A binder at this site had to cover charged side chains, small nonpolar patches and exposed backbone all at once. The target, a cytosolic protein from Bacillaceae, presented a helix carrying a glutamate, a lysine and a glycine, followed by a proline-containing loop, with the end of another helix nearby. Covering such a surface strips water from polar groups, a cost that packing and hydrogen bonds must repay.

Target sequence: MNRFKKQCETSDNHKEPELRTRYYKANFQQVFQTVEKILGTDPSVTVVSISSEHGEISAETHDGIPAFLVVTVITLRPYETAVDILLSSEKFYIAGAYPIIKNKVSDLYSKLGESLPAAGSGKYGN

Starting antibody Fv: VH: QVQLQESGPGLVAPSQSLSITCTVSGFSLTSYAVNWVRQPPGKGLEWLGMITNSGTAYYNSALKSRLSISKDNSKSQVFLKMNSLHTDDTARYYCAREYENAMDYWGQGTTVTVSS VL: DIVLTQSPASLSASVGETVTITCRASGNIYNGLAWYQQKQGKSPQLLVYYASKLADGVPSRFSGSGSGTQYSLKINSLQPDDFGSYYCQHSSAIPYTFGGGTKLEIK

Computed backbone of the complex, before any changes:
């Protein structure tokens, strides 16, 4: 819980339960399209690159703390697709950047959950 | 002030193509998505598609093979093209800005009549 | 595709009455529902977004509610300006779809 961390990255083994990798009962195209739509309709986000071949979307975020976003989409089985989120700030903030960037990561997962049926989190961690 | 204005051909023959331009002001197309919606006379609203702030387009499933949506950010213009027109495509065509997962500002619409 | 079934299709009511319009979705739309008002010959206008949030300038006699697959628009104490057509629309998935509409007429 270092509030001065400048990076928040989700993973199956993340110590914080809300930052564990989230899984959806949907195929790659459904999940990737949903991520793309959420980012592409948010005025505070500038999409930098979209790579369906690598399952990645990168973007700059402009609300509050400016940050760089990478969303990774990986299908494990026909209707089990994982989403990982990386958000990093380049600047130091006196109040600490981590609580803010953590909340942005959680908010993106919340929006995904409003569009896709959930299949769990942290499924392949220990 | 946010405004959207549609401009289209009015009358078009069957089997031809429709092109409509949505000119926007008061916001940037690099920040906001724009939707296309039509309404046949006396009937309900039908979503046609959208273009995102990054330029990705999505379409109504039933019309997808005939639709194309594009934009020119520098001219503040969004374009709708529909091929292979039928008389059933007679409608008022709207563009609308998306904000907070809703269409918060609409153009006045432009009527397109498909008739021989 | 998510189908929105709006009811009733038409409704007659008097000024001062309270009416409720419903919108049923064929699948969960996670509160990604908007309501629009369209007066004769005019463009639609946003009333409610995210199922229950009023758009700017919309009178508080309008309210939206619901979750999952069942949503409602309630209009308390009808005014003459409230007569027209009402549409629900979802944005939770691509493609977006509209309900079939409800025409609200003066009795």
């Amino acid at each position: 819980m270092n509030r001065f961390k400048k990076q928040c990255e989700t993973s199956d083994n993340h110590k914080e339960p809300e930052l564990r990798t989230r899984y959806y009962k949907a195929n790659f195209q459904q999940v990737f399209q949903t991520v793309e739509k959420i980012l592409g309709t948010d005025p505070s986000v500038t999409v930098v690159s979209i790579s369906s071949e690598h399952g990645e979307i990168s973007a700059e975020t402009h609300d509050g703390i400016p940050a760089f976003l990478v969303v990774t989409v990986i299908t494990l089985r026909p209707y089990e697709t994982a989403v990982d989120i990386l958000l990093s700030s380049e600047k130091f903030y006196i109040a600490g950047a981590y609580p803010i960037i953590k909340n942005k990561v959680s908010d993106l997962y919340s929006k995904l959950g409003e569009s896709l049926p959930a299949a769990g989190s942290g499924k392949y961690g220990n | 002030q946010v405004q959207l204005q549609e401009s289209g051909p009015g009358l078009v023959a069957p089997s031809q193509s429709l092109s409509i331009t949505c000119t926007v002001s008061g916001f940037s197309l690099t920040s906001y998505a724009v939707n296309w919606v039509r309404q046949p006379p006396g009937k309900g609203l039908e979503w046609l598609g959208m273009i995102t702030n990054s330029g990705t387009a999505y379409y109504n499933s039933a019309l997808k093979s005939r639709l194309s949506i594009s934009k020119d950010n520098s001219k503040s213009q969004v374009f709708l093209k529909m091929n292979s027109l039928h008389t059933d495509d007679t409608a008022r065509y709207y563009c609308a800005r998306e904000y907070e997962n809703a269409m918060d500002y609409w153009g006045q619409g432009t009527t397109v009549t498909v008739s021989s | 595709d998510i189908v929105l079934t709006q009811s009733p299709a038409s409704l007659s009511a008097s000024v001062g009455e309270t009416v409720t319009i419903t919108c049923r979705a064929s699948g969960n739309i996670y509160n990604g529902l908007a309501w629009y008002q369209q007066k004769q010959g005019k463009s639609p206008q946003l009333l409610v977004y995210y199922a229950s949030k009023l758009a700017d300038g919309v009178p508080s006699r309008f309210s939206g509610s619901g979750s999952g697959t069942q949503y409602s628009l309630k209009i308390n104490s009808l005014q003459p300006d409230d007569f027209g057509s009402y549409y629900c629309q979802h944005s939770s998935a691509i493609p977006y779809t509209f309900g079939g509409g409800t025409k609200l007429e003066i009795k």

All structures and outcomes here were computed from models of the interface, and none was measured. H: and L: mark the antibody's heavy and light chains, each numbered sequentially, and target residues carry no prefix.

Step 1, H:Tyr99→Ile + L:Tyr96→Arg, was predicted to be strongly deleterious relative to the starting design. H:Tyr99 in CDR-H3 had rested against Pro43, while L:Tyr96 in CDR-L3 had lain along Lys37 and hydrogen-bonded to it. The variant could not be placed reliably on the target. An arginine beside Lys37 may have caused charge repulsion, but the two mutations were not tested separately.

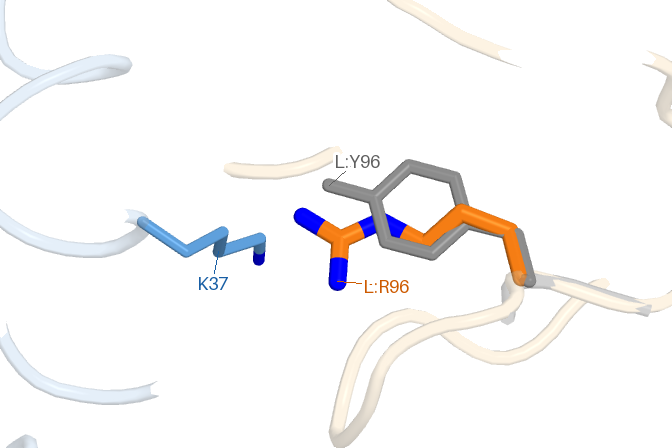
L:Tyr96→Arg near Lys37, with the variant overlaid on the earlier pose, the old side chain in gray, the new one in orange and the target in blue. Each close-up shows one of several predicted models, with close polar atoms joined by dashes; the text follows the consensus of the predictions, so the two can differ.

Step 2, H:Tyr58→His, was predicted to boost binding and became the current lead. This CDR-H2 tyrosine had packed against Gln33 and Lys37 and hydrogen-bonded to Glu36. Histidine kept only the Gln33 contact, so the contacts did not explain the gain. A smaller side chain may simply have fitted more easily beside the helix.

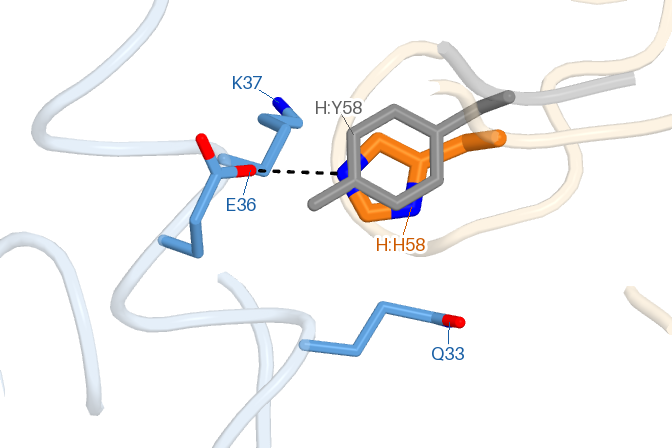
H:Tyr58→His beside the target's Gln33, Glu36 and Lys37.

In step 3, H:Ser54→Ile sharply diminished predicted binding. The serine, also in CDR-H2, had sat against Val47 on a target strand, and with isoleucine no dependable binding arrangement emerged. Although valine might seem to invite a hydrophobic partner, there was probably too little room for a bulky, β-branched one.

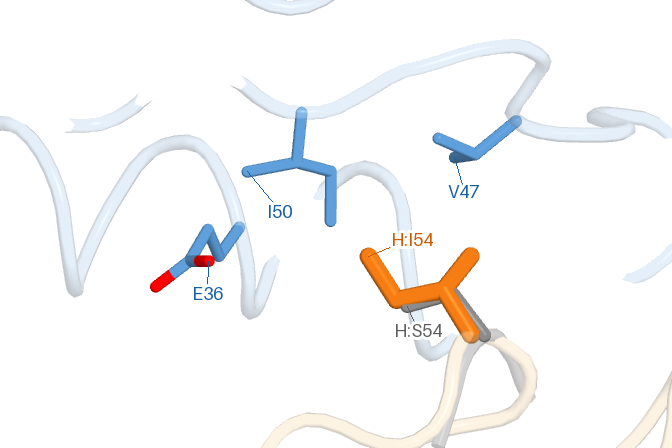
H:Ser54→Ile with the target's Glu36, Val47 and Ile50.

Step 4 combined H:Thr56→Tyr + L:Tyr96→Arg and was predicted to be highly deleterious. H:Thr56 in CDR-H2 had touched Glu36 and hydrogen-bonded to it, as L:Tyr96 had with Lys37. Both neighbouring charges therefore had a partner replaced, and the modelled complex became uncertain. The arginine had now appeared in two large losses, which made it suspect without isolating its effect.

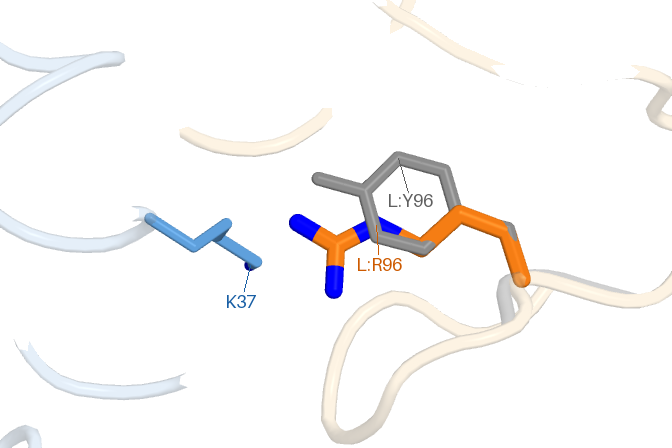
L:Tyr96→Arg from step 4, superimposed on the earlier pose next to Lys37.

For step 5, H:Ser54→Thr + L:Ser92→Lys, the prediction was diminished binding. Threonine preserved the Val47 contact. The new CDR-L3 lysine kept the backbone hydrogen bond to Ser115, added a bond to the backbone of Glu114 and packed against both residues. Elsewhere, H:Ser31 lost contact with Pro43. A β-branch at H:54 may again have crowded the interface, although the lysine could also have been responsible.

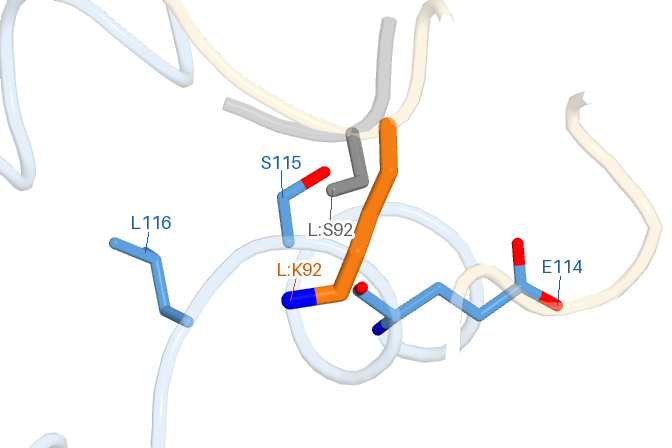
L:Ser92→Lys alongside the target's Glu114, Ser115 and Leu116.

Step 6, H:Met50→Gln, was predicted to diminish binding greatly. This CDR-H2 methionine had only grazed Lys37 and Thr41, yet its replacement left no trustworthy model of the complex. Such faint contacts did not account for the loss. Methionine may have supported the surrounding loops in a way that a polar amide could not.

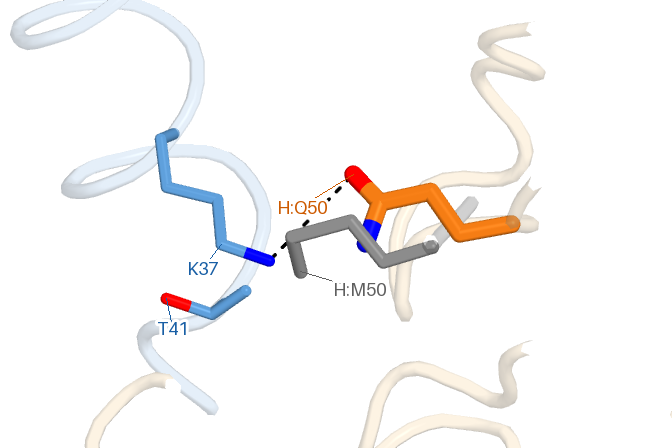
H:Met50→Gln near the target's Lys37 and Thr41.

H:Asn53→Tyr, in step 7, was predicted to be severely deleterious. From CDR-H2, the asparagine had packed against Gly40, formed a backbone-to-backbone hydrogen bond with it, and used its side chain to bond to the backbone of Gly40 and Asp42. The variant had no well-defined placement. A large ring presumably could neither fit so close to the end of the helix nor reproduce the amide's bonds.

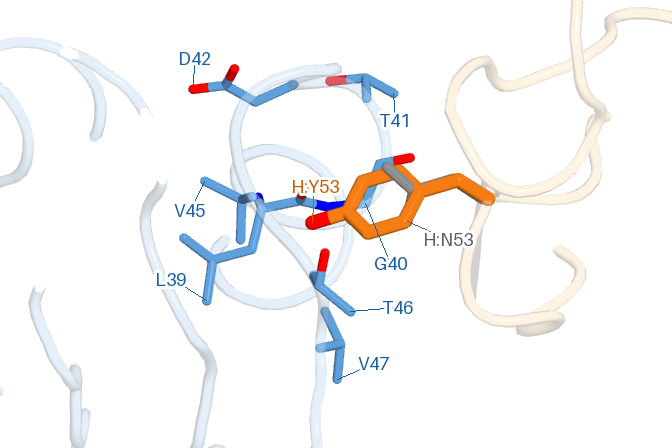
H:Asn53→Tyr overlaid on the earlier pose, with target residues including Gly40, Asp42 and Val45.

Step 8, H:Ser31→Phe + H:Thr52→Leu, was predicted to be beneficial, and both mutations joined H:His58 in the current lead. Phenylalanine in CDR-H1 met Pro43 as serine had, but offered an aromatic face, generally a good partner for proline. In CDR-H2, threonine had touched only Gly40, whereas leucine also reached Glu36 and Lys37. Better nonpolar packing was a plausible cause, though neither mutation could be credited alone.

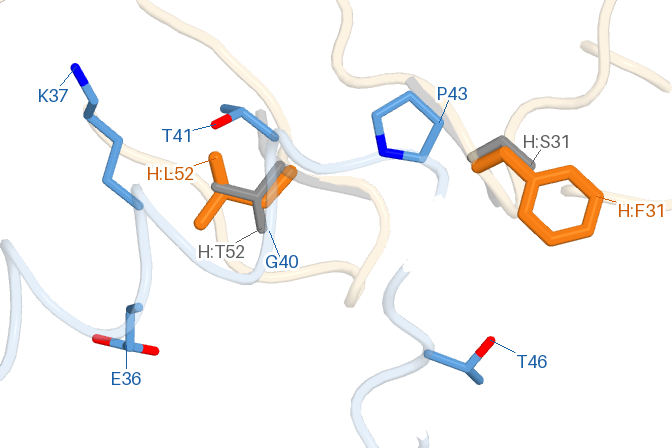
H:Ser31→Phe + H:Thr52→Leu with target residues including Glu36, Lys37, Gly40 and Pro43.

Step 9, H:Leu52→Ser, was predicted to diminish binding. Serine stayed against Gly40 but gave up the packing on Glu36 and Lys37, and L:Tyr30 lost contact with Ser115. H:Ser52, H:Ser54 and H:His58 all gained hydrogen bonds to Glu36. These bonds, made in competition with water, apparently did not make up for the lost coverage of the helix.

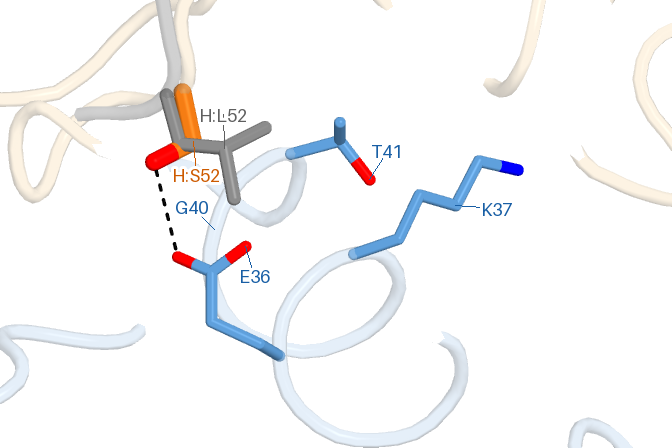
H:Leu52→Ser facing the target's Glu36, Lys37, Gly40 and Thr41.

In step 10, L:Ser91→Thr was predicted to be neutral and was not kept. Both residues hydrogen-bonded to Lys37 through the CDR-L3 backbone, which probably explained why an extra methyl group mattered little.

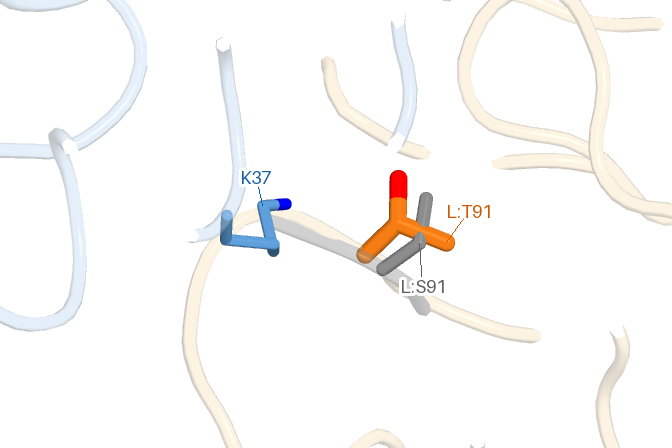
L:Ser91→Thr next to the target's Lys37.

Step 11, H:Asn101→Asp, left predicted binding essentially unchanged, and the current lead stood. The CDR-H3 asparagine had scarcely reached Lys37, while aspartate formed a salt bridge with it. The cost of removing water from the carboxylate may have cancelled the attraction.

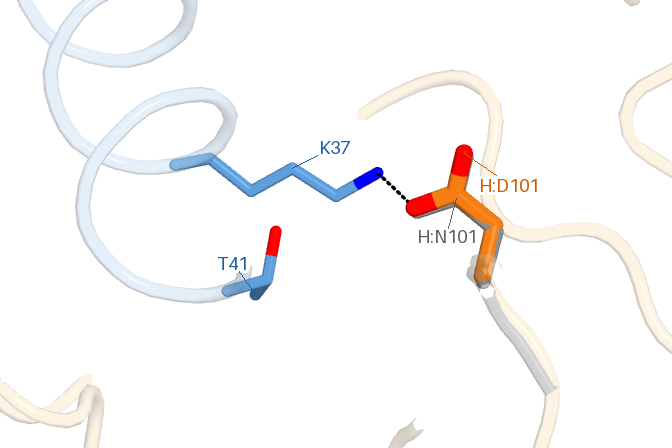
H:Asn101→Asp with the target's Lys37 and Thr41.

The prediction for step 12, H:Leu52→Tyr, was neutral, so leucine stayed. Tyrosine retained the packing on Glu36, Lys37 and Gly40 and extended it to Thr41, while H:Asn53 gained a bond to the Val45 backbone. However, H:His58 and L:Ile94 lost contact with Gln33, and L:Ser92 lost its bond to Ser115. The gains and losses appeared to balance.

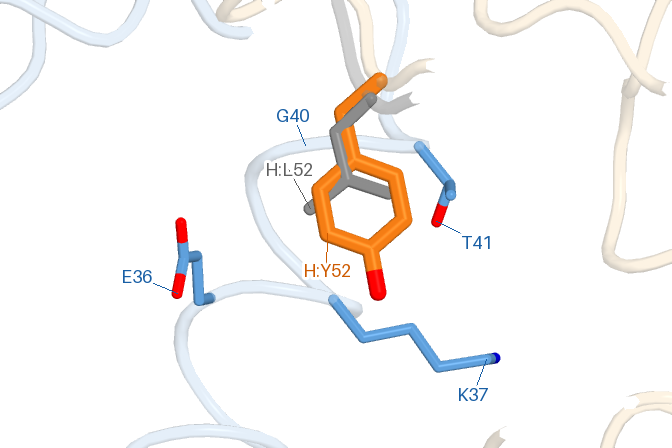
H:Leu52→Tyr beside the target's Glu36, Lys37, Gly40 and Thr41.

Step 13, H:Leu52→Asn, was predicted to be strongly deleterious. Leucine had covered Glu36, Lys37 and Gly40, but the asparagine variant could not be modelled on the target with confidence. Because the two residues are similar in size, this suggested, together with the serine and tyrosine results, that the position needed nonpolar surface.

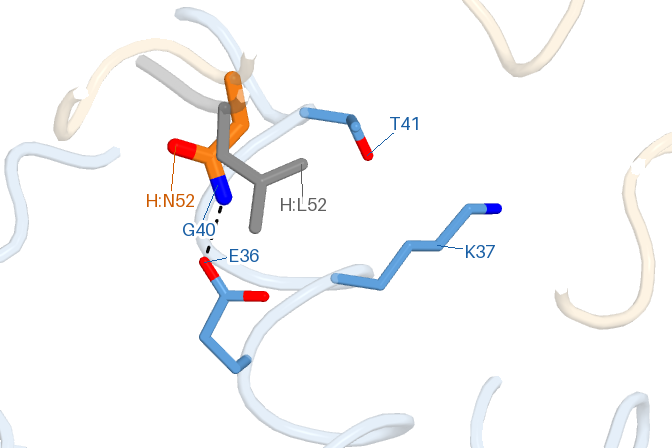
H:Leu52→Asn shown with the target's Glu36, Lys37, Gly40 and Thr41.

Step 14, H:His58→Met, was predicted to boost binding and gave a new current lead. Methionine kept histidine's contact with Gln33 and added packing on Lys37. H:Asn101 also gained a hydrogen bond to Lys37, while L:Tyr30 lost contact with Ser115. A flexible, nonpolar side chain may have followed the lysine's hydrocarbon stem better than either ring tried here.

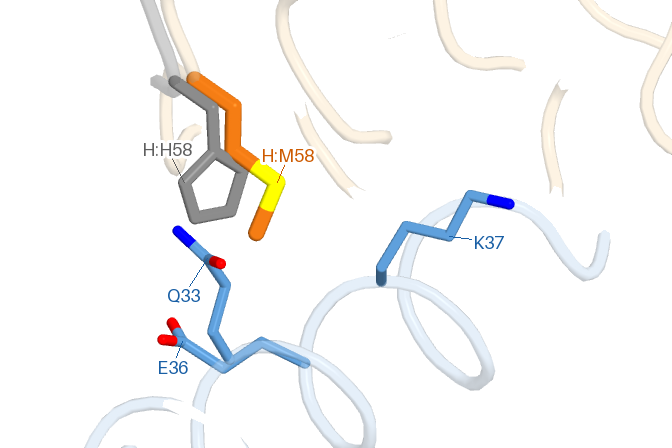
H:His58→Met near the target's Gln33, Glu36 and Lys37.

Step 15, L:Ile94→Leu, was predicted to be neutral and was not carried forward. Both isomers packed against Gln33 and Lys37 from CDR-L3, suggesting that the position of the branch made little difference.

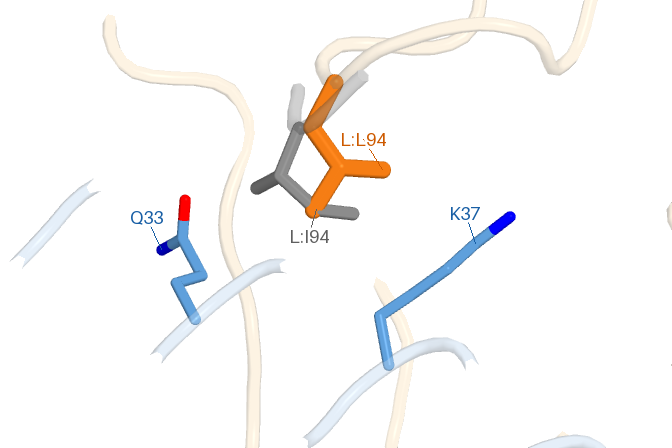
L:Ile94→Leu alongside the target's Gln33 and Lys37.

The best design overall came from step 14 and differed from the start by H:Ser31→Phe + H:Thr52→Leu + H:Tyr58→Met. Together these mutations were predicted to be strongly beneficial, and the interface was modelled with confidence.

Final Fv: VH: QVQLQESGPGLVAPSQSLSITCTVSGFSLTFYAVNWVRQPPGKGLEWLGMILNSGTAMYNSALKSRLSISKDNSKSQVFLKMNSLHTDDTARYYCAREYENAMDYWGQGTTVTVSS VL: DIVLTQSPASLSASVGETVTITCRASGNIYNGLAWYQQKQGKSPQLLVYYASKLADGVPSRFSGSGSGTQYSLKINSLQPDDFGSYYCQHSSAIPYTFGGGTKLEIK

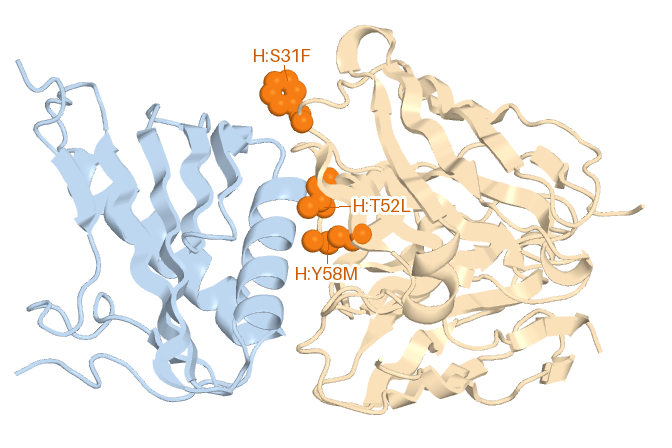
The whole final complex, with the target in pale blue, the binder in pale orange and the side chains that differ from the start as orange spheres.

The predictions favored a binder that laid nonpolar side chains along the helix from Gln33 to Gly40: leucine or tyrosine at H:52, methionine at H:58, and isoleucine or leucine at L:94. The helix's charges kept uncharged hydrogen-bond partners, with H:Thr56 serving Glu36, and L:Tyr96, H:Asn101 and the L:Ser91 backbone serving Lys37. The compact amide of H:Asn53 engaged the backbone of Gly40, Asp42 and Val45, next to a small serine at H:54. At the edges, H:Phe31, H:Tyr32 and H:Tyr99 gathered around Pro43, and L:Tyr30 and L:Tyr50 met Glu114, though none of these rings was tested alone. The predictions disfavored small polar residues at H:52, added bulk at H:53 or H:54, glutamine in place of H:Met50 and, less certainly, arginine at L:96. Extra hydrogen bonds or a salt bridge to the helix were not in themselves enough to improve predicted binding.